# Edits to a minibinder against an ABM domain-containing protein

The target was an ABM domain-containing protein from Methanoculleus.

Target sequence: MVVARMSVWKFKSGRRESAFNAIEQIKANAQKTDGFMGHLFLMPQENPDSMTAISLWENEEAARSSMQGLFQEASRDLTEYISSPPEVTTYRVYSANVSDVRPQMAQPV

Starting binder: MEKLEPVPLTPESLKELREIANDPSDPLADFVKMVLKVAEKKGNFDVLGFLMRIVEWLKENPGYEVEGI

Backbone model:
Amino acid sequence: MVVARMSVWKFKSGRRESAFNAIEQIKANAQKTDGFMGHLFLMPQENPDSMTAISLWENEEAARSSMQGLFQEASRDLTEYISSPPEVTTYRVYSANVSDVRPQMAQPV
Amino acid sequence: MEKLEPVPLTPESLKELREIANDPSDPLADFVKMVLKVAEKKGNFDVLGFLMRIVEWLKENPGYEVEGI
């Protein structure tokens, strides 16, 4: 089962761009990590001190292993740039069977 | 941050993901291209529904600078 890790990084005021060299190294290290499928970085224009990273892992063991290694190294390398620990959410990624779900009932708002 | 849940994969969803992957001006192109390649090589398409949810979420939330690999 594919696993997604979403992490929200809060930078010290004006320090996000200073972290870009460290972030490039984290990207490079991720590509060498077993089970890595891809990385997405989202940088909101309204909040220039925030970044959301989404990483995809081919199974739960790869996600767990990268949390203990790659992610801990990333957190250490970013420590001088961030104002607080990253907030992490993990998702199990699976296809929903649409024949069992009514669209209007699955759309809260 | 909003909870992200996969969108069911349809032929239309897959066509949209392939169009994004083949549009070098789309900031998601490289990310979608990589995920499509891995999904096809591994025969694991569950991740594409999650990818489609991200694409839809970004359309609904246009204030992000996006970079993928």
């Amino acid at each position: 089962m594919v696993v997604a890790r979403m992490s929200v990084w809060k930078f010290k005021s004006g320090r996000r761009e200073s972290a870009f060299n460290a972030i490039e190294q984290i990207k490079a290290n991720a590509q060498k990590t077993d089970g890595f499928m891809g990385h997405l970085f989202l940088m909101p224009q309204e909040n220039p001190d925030s970044m959301t990273a989404i990483s995809l892992w081919e199974n739960e063991e790869a996600a767990r292993s990268s949390m203990q290694g790659l992610f801990q190294e990333a957190s250490r390398d970013l420590t001088e740039y961030i104002s607080s620990p990253p907030e992490v959410t993990t998702y199990r990624v699976y296809s929903a069977n649409v024949s069992d779900v009514r669209p209007q009932m699955a759309q809260p708002v | 941050m909003e909870k992200l849940e996969p969108v069911p994969l349809t032929p239309e969803s897959l066509k949209e993901l392939r169009e994004i992957a083949n549009d070098p001006s789309d900031p998601l192109a490289d990310f979608v291209k990589m995920v499509l390649k891995v999904a096809e090589k591994k025969g694991n398409f569950d991740v594409l529904g999650f990818l489609m949810r991200i694409v839809e979420w970004l359309k609904e939330n246009p204030g992000y600078e996006v970079e993928g690999i």

All structures and effects on binding described here were computed by a prediction model rather than measured.

## The N-terminal loop and the third helix

The first mutant combined K to A at position 3, P to D at position 8 and G to P at position 68, which the model said likely diminished binding. It could not be placed reliably on the target. Binder P8 had rested on target V98, while K3 and G68 had made only marginal contact. Proline may have disrupted the strand at 68, but no edit was tested alone. The starting design remained the baseline.

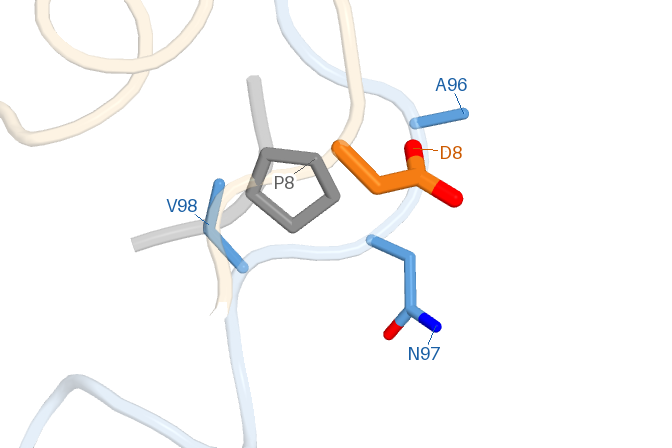
P to D at position 8 near target A96, N97 and V98, with the old side chain gray, the new one orange and target residues blue. Dashes in these pictures mark polar contacts in a single prediction; only those that persist from model to model count as bonds in the text.

With N to K at position 44 and D to E at position 46, predicted binding improved. Binder K44 lay against target V2, which asparagine had only grazed, and hydrogen-bonded to the backbone of target E58. Binder E46 traded target Y94 for V2 and S95. The extra reach of both side chains plausibly helped, and both entered the baseline.

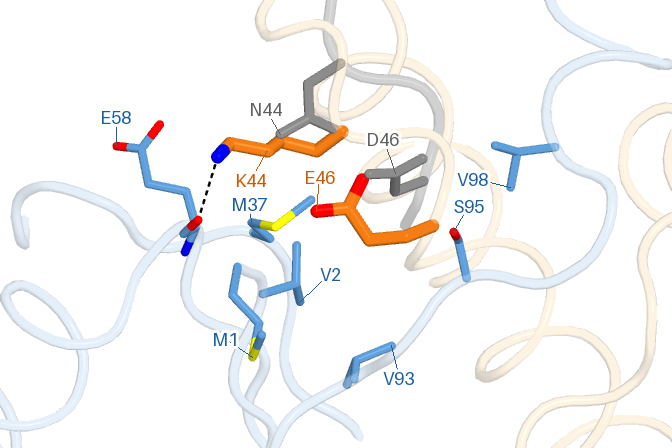
D to E at position 46 and N to K at position 44, near target V2, M37, E58 and S95.

## The second helix and the C-terminal strand

Upon K to F at position 3, F to I at position 31 and Y to T at position 64, the complex was predicted to form far less readily. No dependable binding mode emerged. Binder F31 had covered target G38, H39, L40 and L56, Y64 had covered target L42, M43 and P44, and K3 had met target Y91. Losing both aromatic rings was a likely cause. The baseline stood.

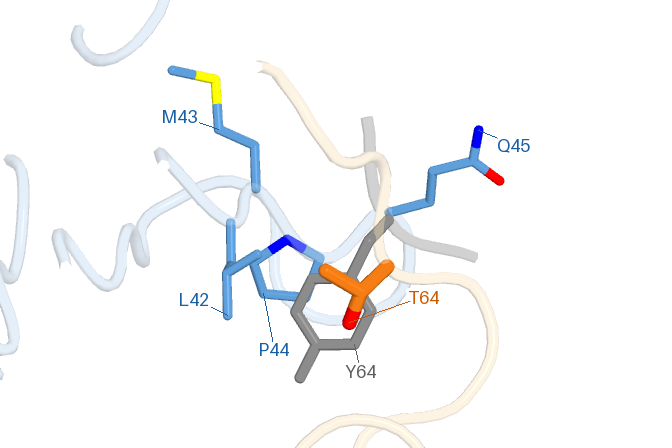
Y to T at position 64, beside target L42, M43, P44 and Q45.

The next mutant carried A to L at position 39, I to T at position 54, G to I at position 63 and E to D at position 67. The computed call was a large loss, and it was dropped. Its placement was uncertain. Previously, binder I54 had touched target I54, A39 had skimmed target M37, and G63 and E67 had made backbone hydrogen bonds to target Q45 and F41. Aspartate favors strands less than glutamate and might have missed the salt bridge to target K27, but blame could not be assigned.

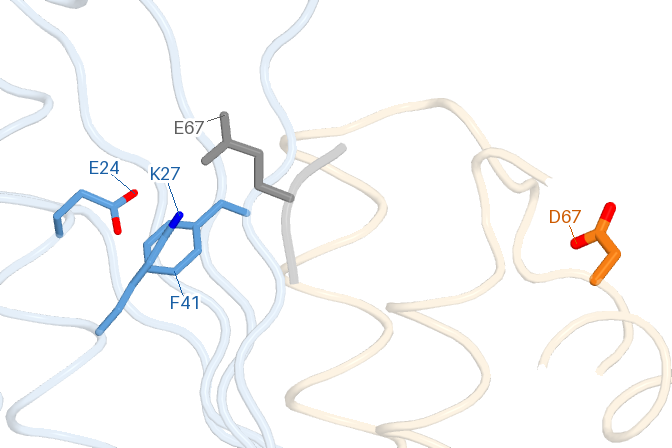
E to D at position 67, laid onto the earlier pose, with target E24, K27 and F41.

Predicted affinity following R to K at position 18, L to I at position 58, G to E at position 63 and I to L at position 69 was lower. Binder K18 lost arginine's hydrogen bond to the target Q104 backbone, and L69 lost the backbone bond to target H39. Binder E63 sat near target E46, a possible repulsion, while I58 still met target L42. None was kept.

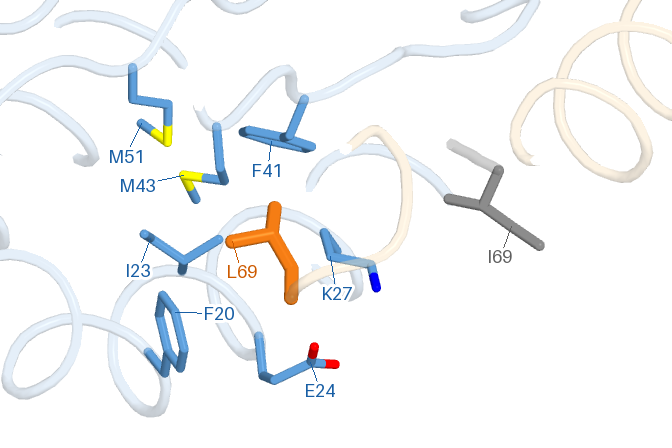
I to L at position 69 near target I23, E24, K27 and F41, with the old binder laid onto the new pose.

Swapping in L to F at position 9, F to E at position 31, F to I at position 50 and Y to I at position 64 gave a much weaker binder in the model. No trustworthy complex was obtained. Binder L9 had touched target V101, and F50 had covered target A4, L56 and V93. Removing three rings and putting a charge against target L40 and L56 probably undermined the nonpolar core. The baseline was retained.

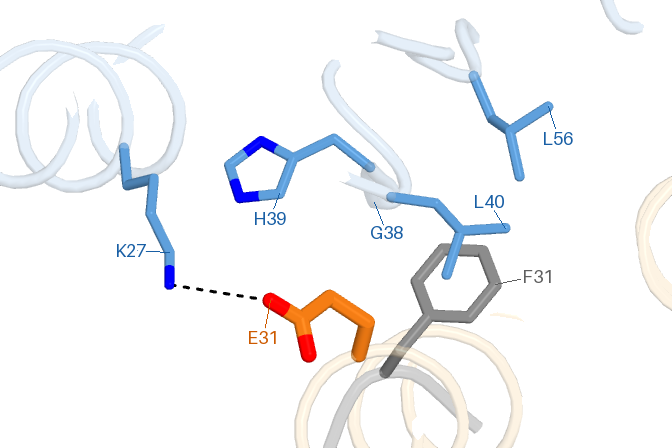
F to E at position 31, facing target G38, H39, L40 and L56.

According to the model, L to N at position 36 with K to N at position 42 likely diminished binding greatly. Binder N36 met target M105 and N42 hydrogen-bonded to target E58, both firmer contacts than before, while binder E40 left M105. These contacts did not explain so large a drop, though asparagine is a poor helix former and both sites lay in a helix. The mutant was discarded.

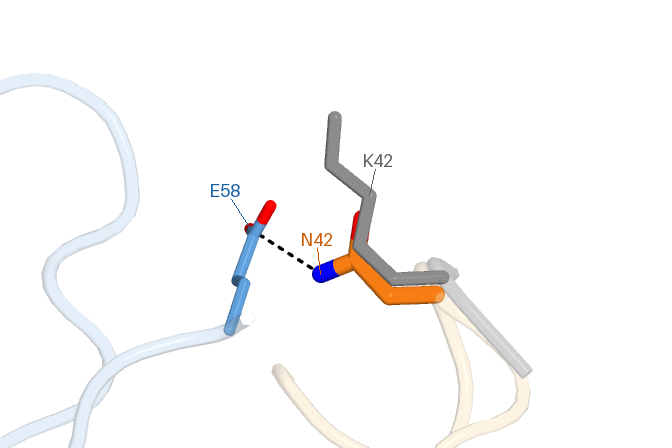
K to N at position 42, beside target E58.

For K to R at position 42, E to I at position 65 and E to M at position 67, predicted binding improved on the baseline. Binder R42 formed a salt bridge with target E58, and I65 added side-chain contact with target M43. Binder M67 gave up the salt bridge to target K27, but removed a like charge near E24 and settled against F20, I23, F41 and M43. Both strand positions kept their backbone bonds. This patch seemed to suit nonpolar side chains, although the edits shared the credit. All three were carried forward.

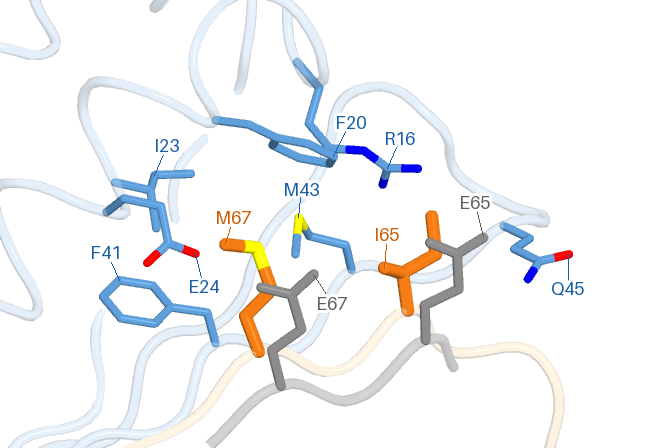
E to M at position 67 and E to I at position 65, with target F20, I23, E24, F41, M43 and Q45.

Upon K to D at position 3, M to F at position 34, V to N at position 38 and I to V at position 69, the modelled complex formed more readily. Binder D3 made a salt bridge to target R92 and a hydrogen bond to Y94, where lysine had held no lasting contact. Binder F34 lay across target F36, M37 and G38, which methionine had only brushed. Binder N38 kept target M37 but left E58, and V69 left target K27 but kept its backbone bond to H39. Binder M1 shifted from target M6 to V3, E60 and T90. Charge pairing and fuller packing plausibly contributed, and this became the baseline.

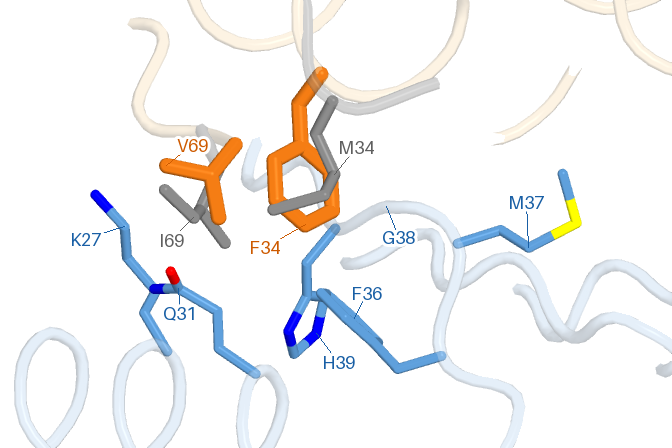
I to V at position 69 and M to F at position 34, with target Q31, F36, M37, G38 and H39.

## The flanks of the interface

The computed call for L to P at position 14, A to I at position 39 and R to W at position 42 was a loss. Binder W42 still touched target M37 and E58 but could not form the salt bridge. Binder I39 remained marginal. P14 added contact with target V101, yet proline may have strained the binder's first helix. The baseline stayed.

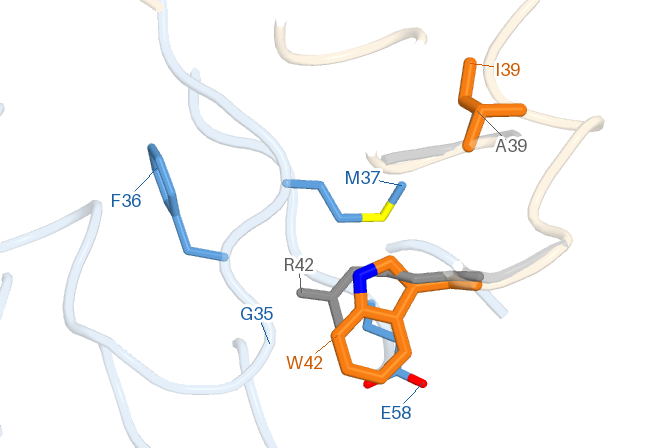
R to W at position 42 and A to I at position 39, near target G35, M37 and E58.

Affinity after D to K at position 3, E to S at position 40 and N to D at position 61 was predicted to be lower. Binder K3 lost the links to target R92 and Y94, and binder M1 slid back to target M6. Positions 40 and 61 had little or no contact either way, so the charge reversal was the likeliest cause. The edits were rejected.

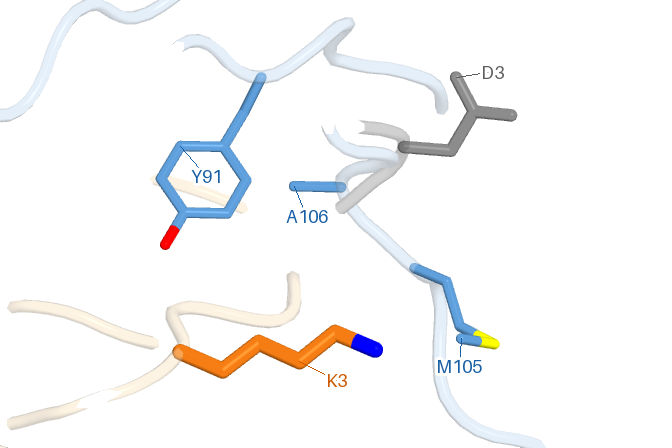
D to K at position 3 with target Y91, M105 and A106, the old binder laid onto the new pose.

With L to A at position 51 and V to I at position 66, the binder was expected to bind much like the baseline. Binder position 51 had no lasting target contact either way, and I66 met target L42 as valine had. The baseline was unchanged.

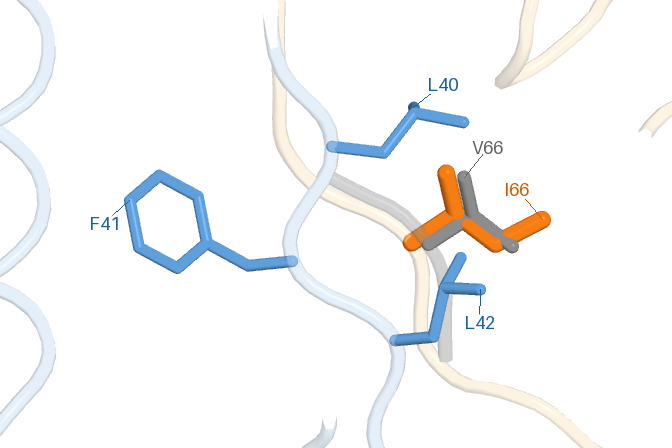
V to I at position 66, alongside target L40, F41 and L42.

The model indicated that M to I at position 1, F to Y at position 31, F to W at position 34 and F to K at position 45 likely diminished binding. Binder I1 lost methionine's hold on target V3, E60 and T90 through R92. Binder Y31 no longer reached target L56, W34 moved from target M37 and G38 toward Q31, and K45 left target V98 and M105. Any of these could have mattered, and none was adopted.

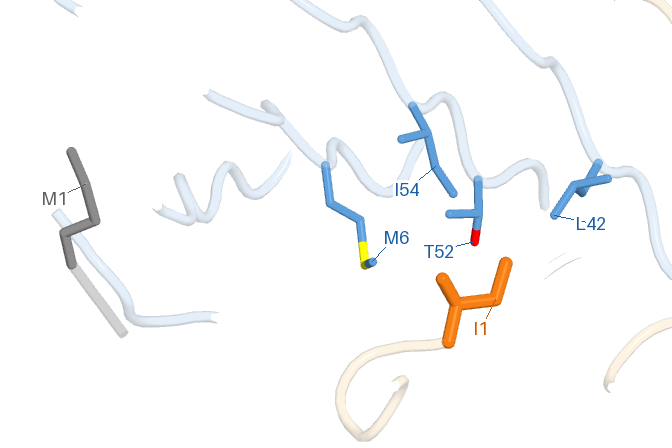
M to I at position 1 with target M6, L42, T52 and I54, the old binder laid onto the new pose.

For E to S at position 2, P to V at position 11 and E to L at position 46, predicted binding deteriorated. Binder S2 lost the backbone pairing with target T90 and R92, and V11 lost target Q104. Binder L46 touched only target Y94, giving up glutamate's hydrogen bond to the V2 backbone. The binder's N-terminal loop appeared to have come loose. The baseline held.

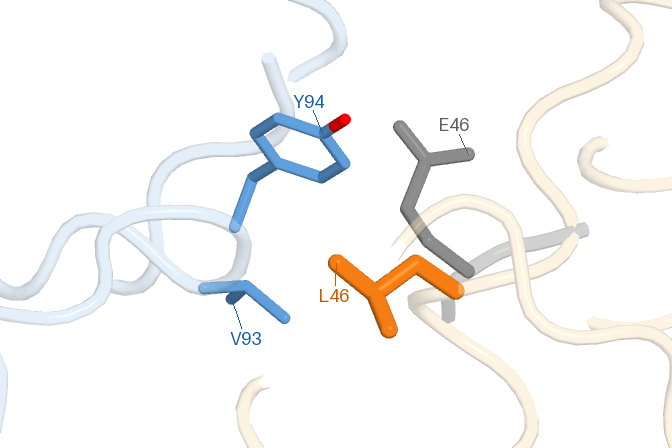
E to L at position 46 near target V93 and Y94, with the old binder laid onto the new pose.

## The face of the target's sheet

Upon E to Q at position 56 and V to I at position 66, the complex was predicted to form about as readily. Neither binder E56 nor Q56 engaged the target, and I66 again met target L42, suggesting that either branched residue served. Neither edit was retained.

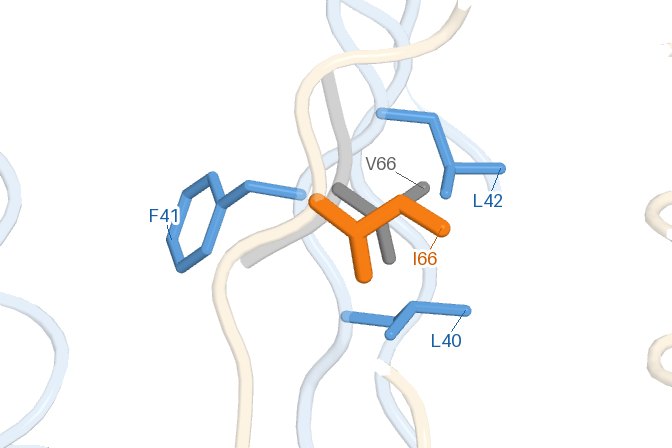
V to I at position 66, next to target L40, F41 and L42.

The computed call for F to L at position 31 and E to R at position 40 was a loss. Binder L31 kept target H39 and L40 but not G38 or L56, and binder M1 left its site. A new hydrogen bond from binder R40 to the target Q107 backbone evidently did not compensate. The baseline remained.

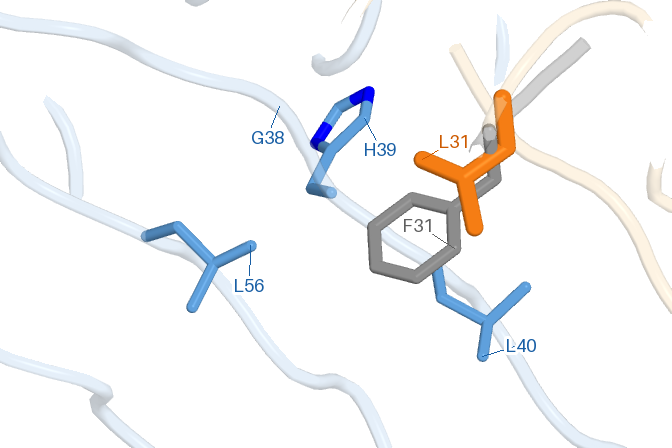
F to L at position 31, against target G38, H39, L40 and L56.

Predicted affinity was lower following L to S at position 14, F to L at position 45, L to K at position 48 and Y to L at position 64. Binder positions 14, 45 and 48 had touched target M105, the last only lightly, and all let go. Binder L64 kept target P44 but lost L42 and M43. Reduced nonpolar coverage was a reasonable explanation, and the mutant was set aside.

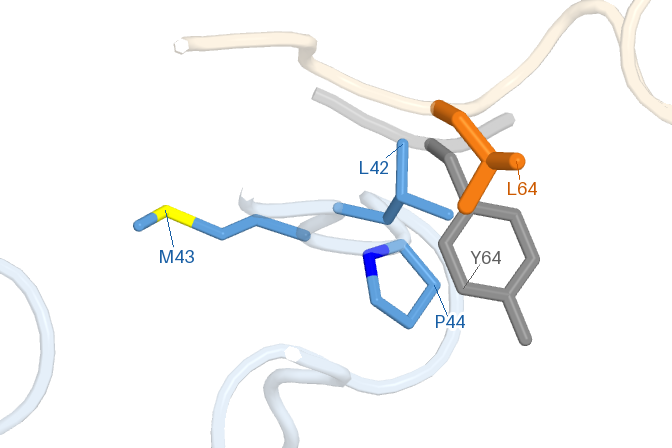
Y to L at position 64, with target L42, M43 and P44.

Swapping in R to F at position 18 and Y to G at position 64 left a weaker predicted binder. Binder F18 exchanged the hydrogen bond to target Q104 for contact with V109. Lacking a side chain, binder G64 only skimmed target M43, P44 and Q45, probably leaving tyrosine's space unfilled. Neither edit was kept.

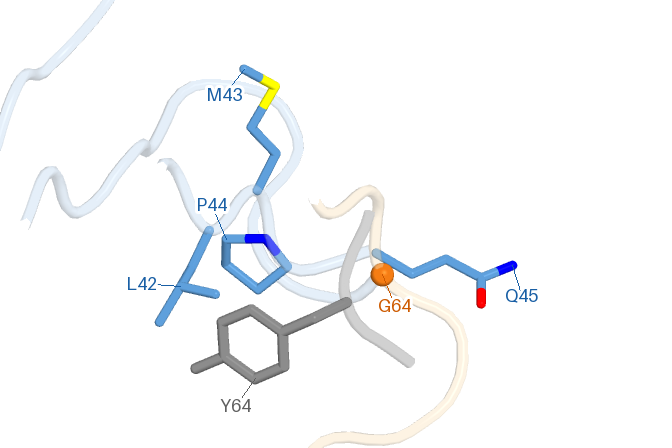
Y to G at position 64, near target L42, M43, P44 and Q45.

## What the predictions favored

The best design carried D3, F34, N38, R42, K44, E46, I65, M67 and V69 as its changes. It was predicted to bind far better than the start, with a confidently modelled interface.

Final binder: MEDLEPVPLTPESLKELREIANDPSDPLADFVKFVLKNAEKRGKFEVLGFLMRIVEWLKENPGYIVMGV

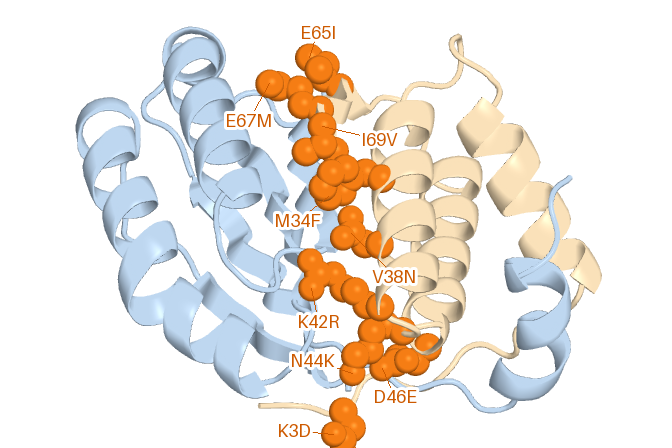
The whole final complex, with the target pale blue, the binder pale orange and side chains that differ from the start as orange spheres.

The predictions favored an aromatic core: binder F31 and F50 around target L56, F34 over target F36 to G38, and Y64 over target L42 to P44. Every mutant replacing F31 or Y64 fared worse, though always alongside other edits. They also favored a binder strand paired with target H39, F41 and M43, bearing nonpolar I65 and M67, with valine or isoleucine at 66.

Around that core, the preferred polar pairs were binder D3 with target R92, R42 with target E58, E46 with the target V2 backbone and R18 with the target Q104 backbone. Binder M1 and E2 held the loop beside target T90 to R92, while nonpolar L14 and F45 covered target M105.

The predictions argued against shrinking or charging the aromatic positions, placing acids near target E24 or E46, and putting proline into the binder's helices or strand. Since edits came in groups, these remained inferences about individual positions.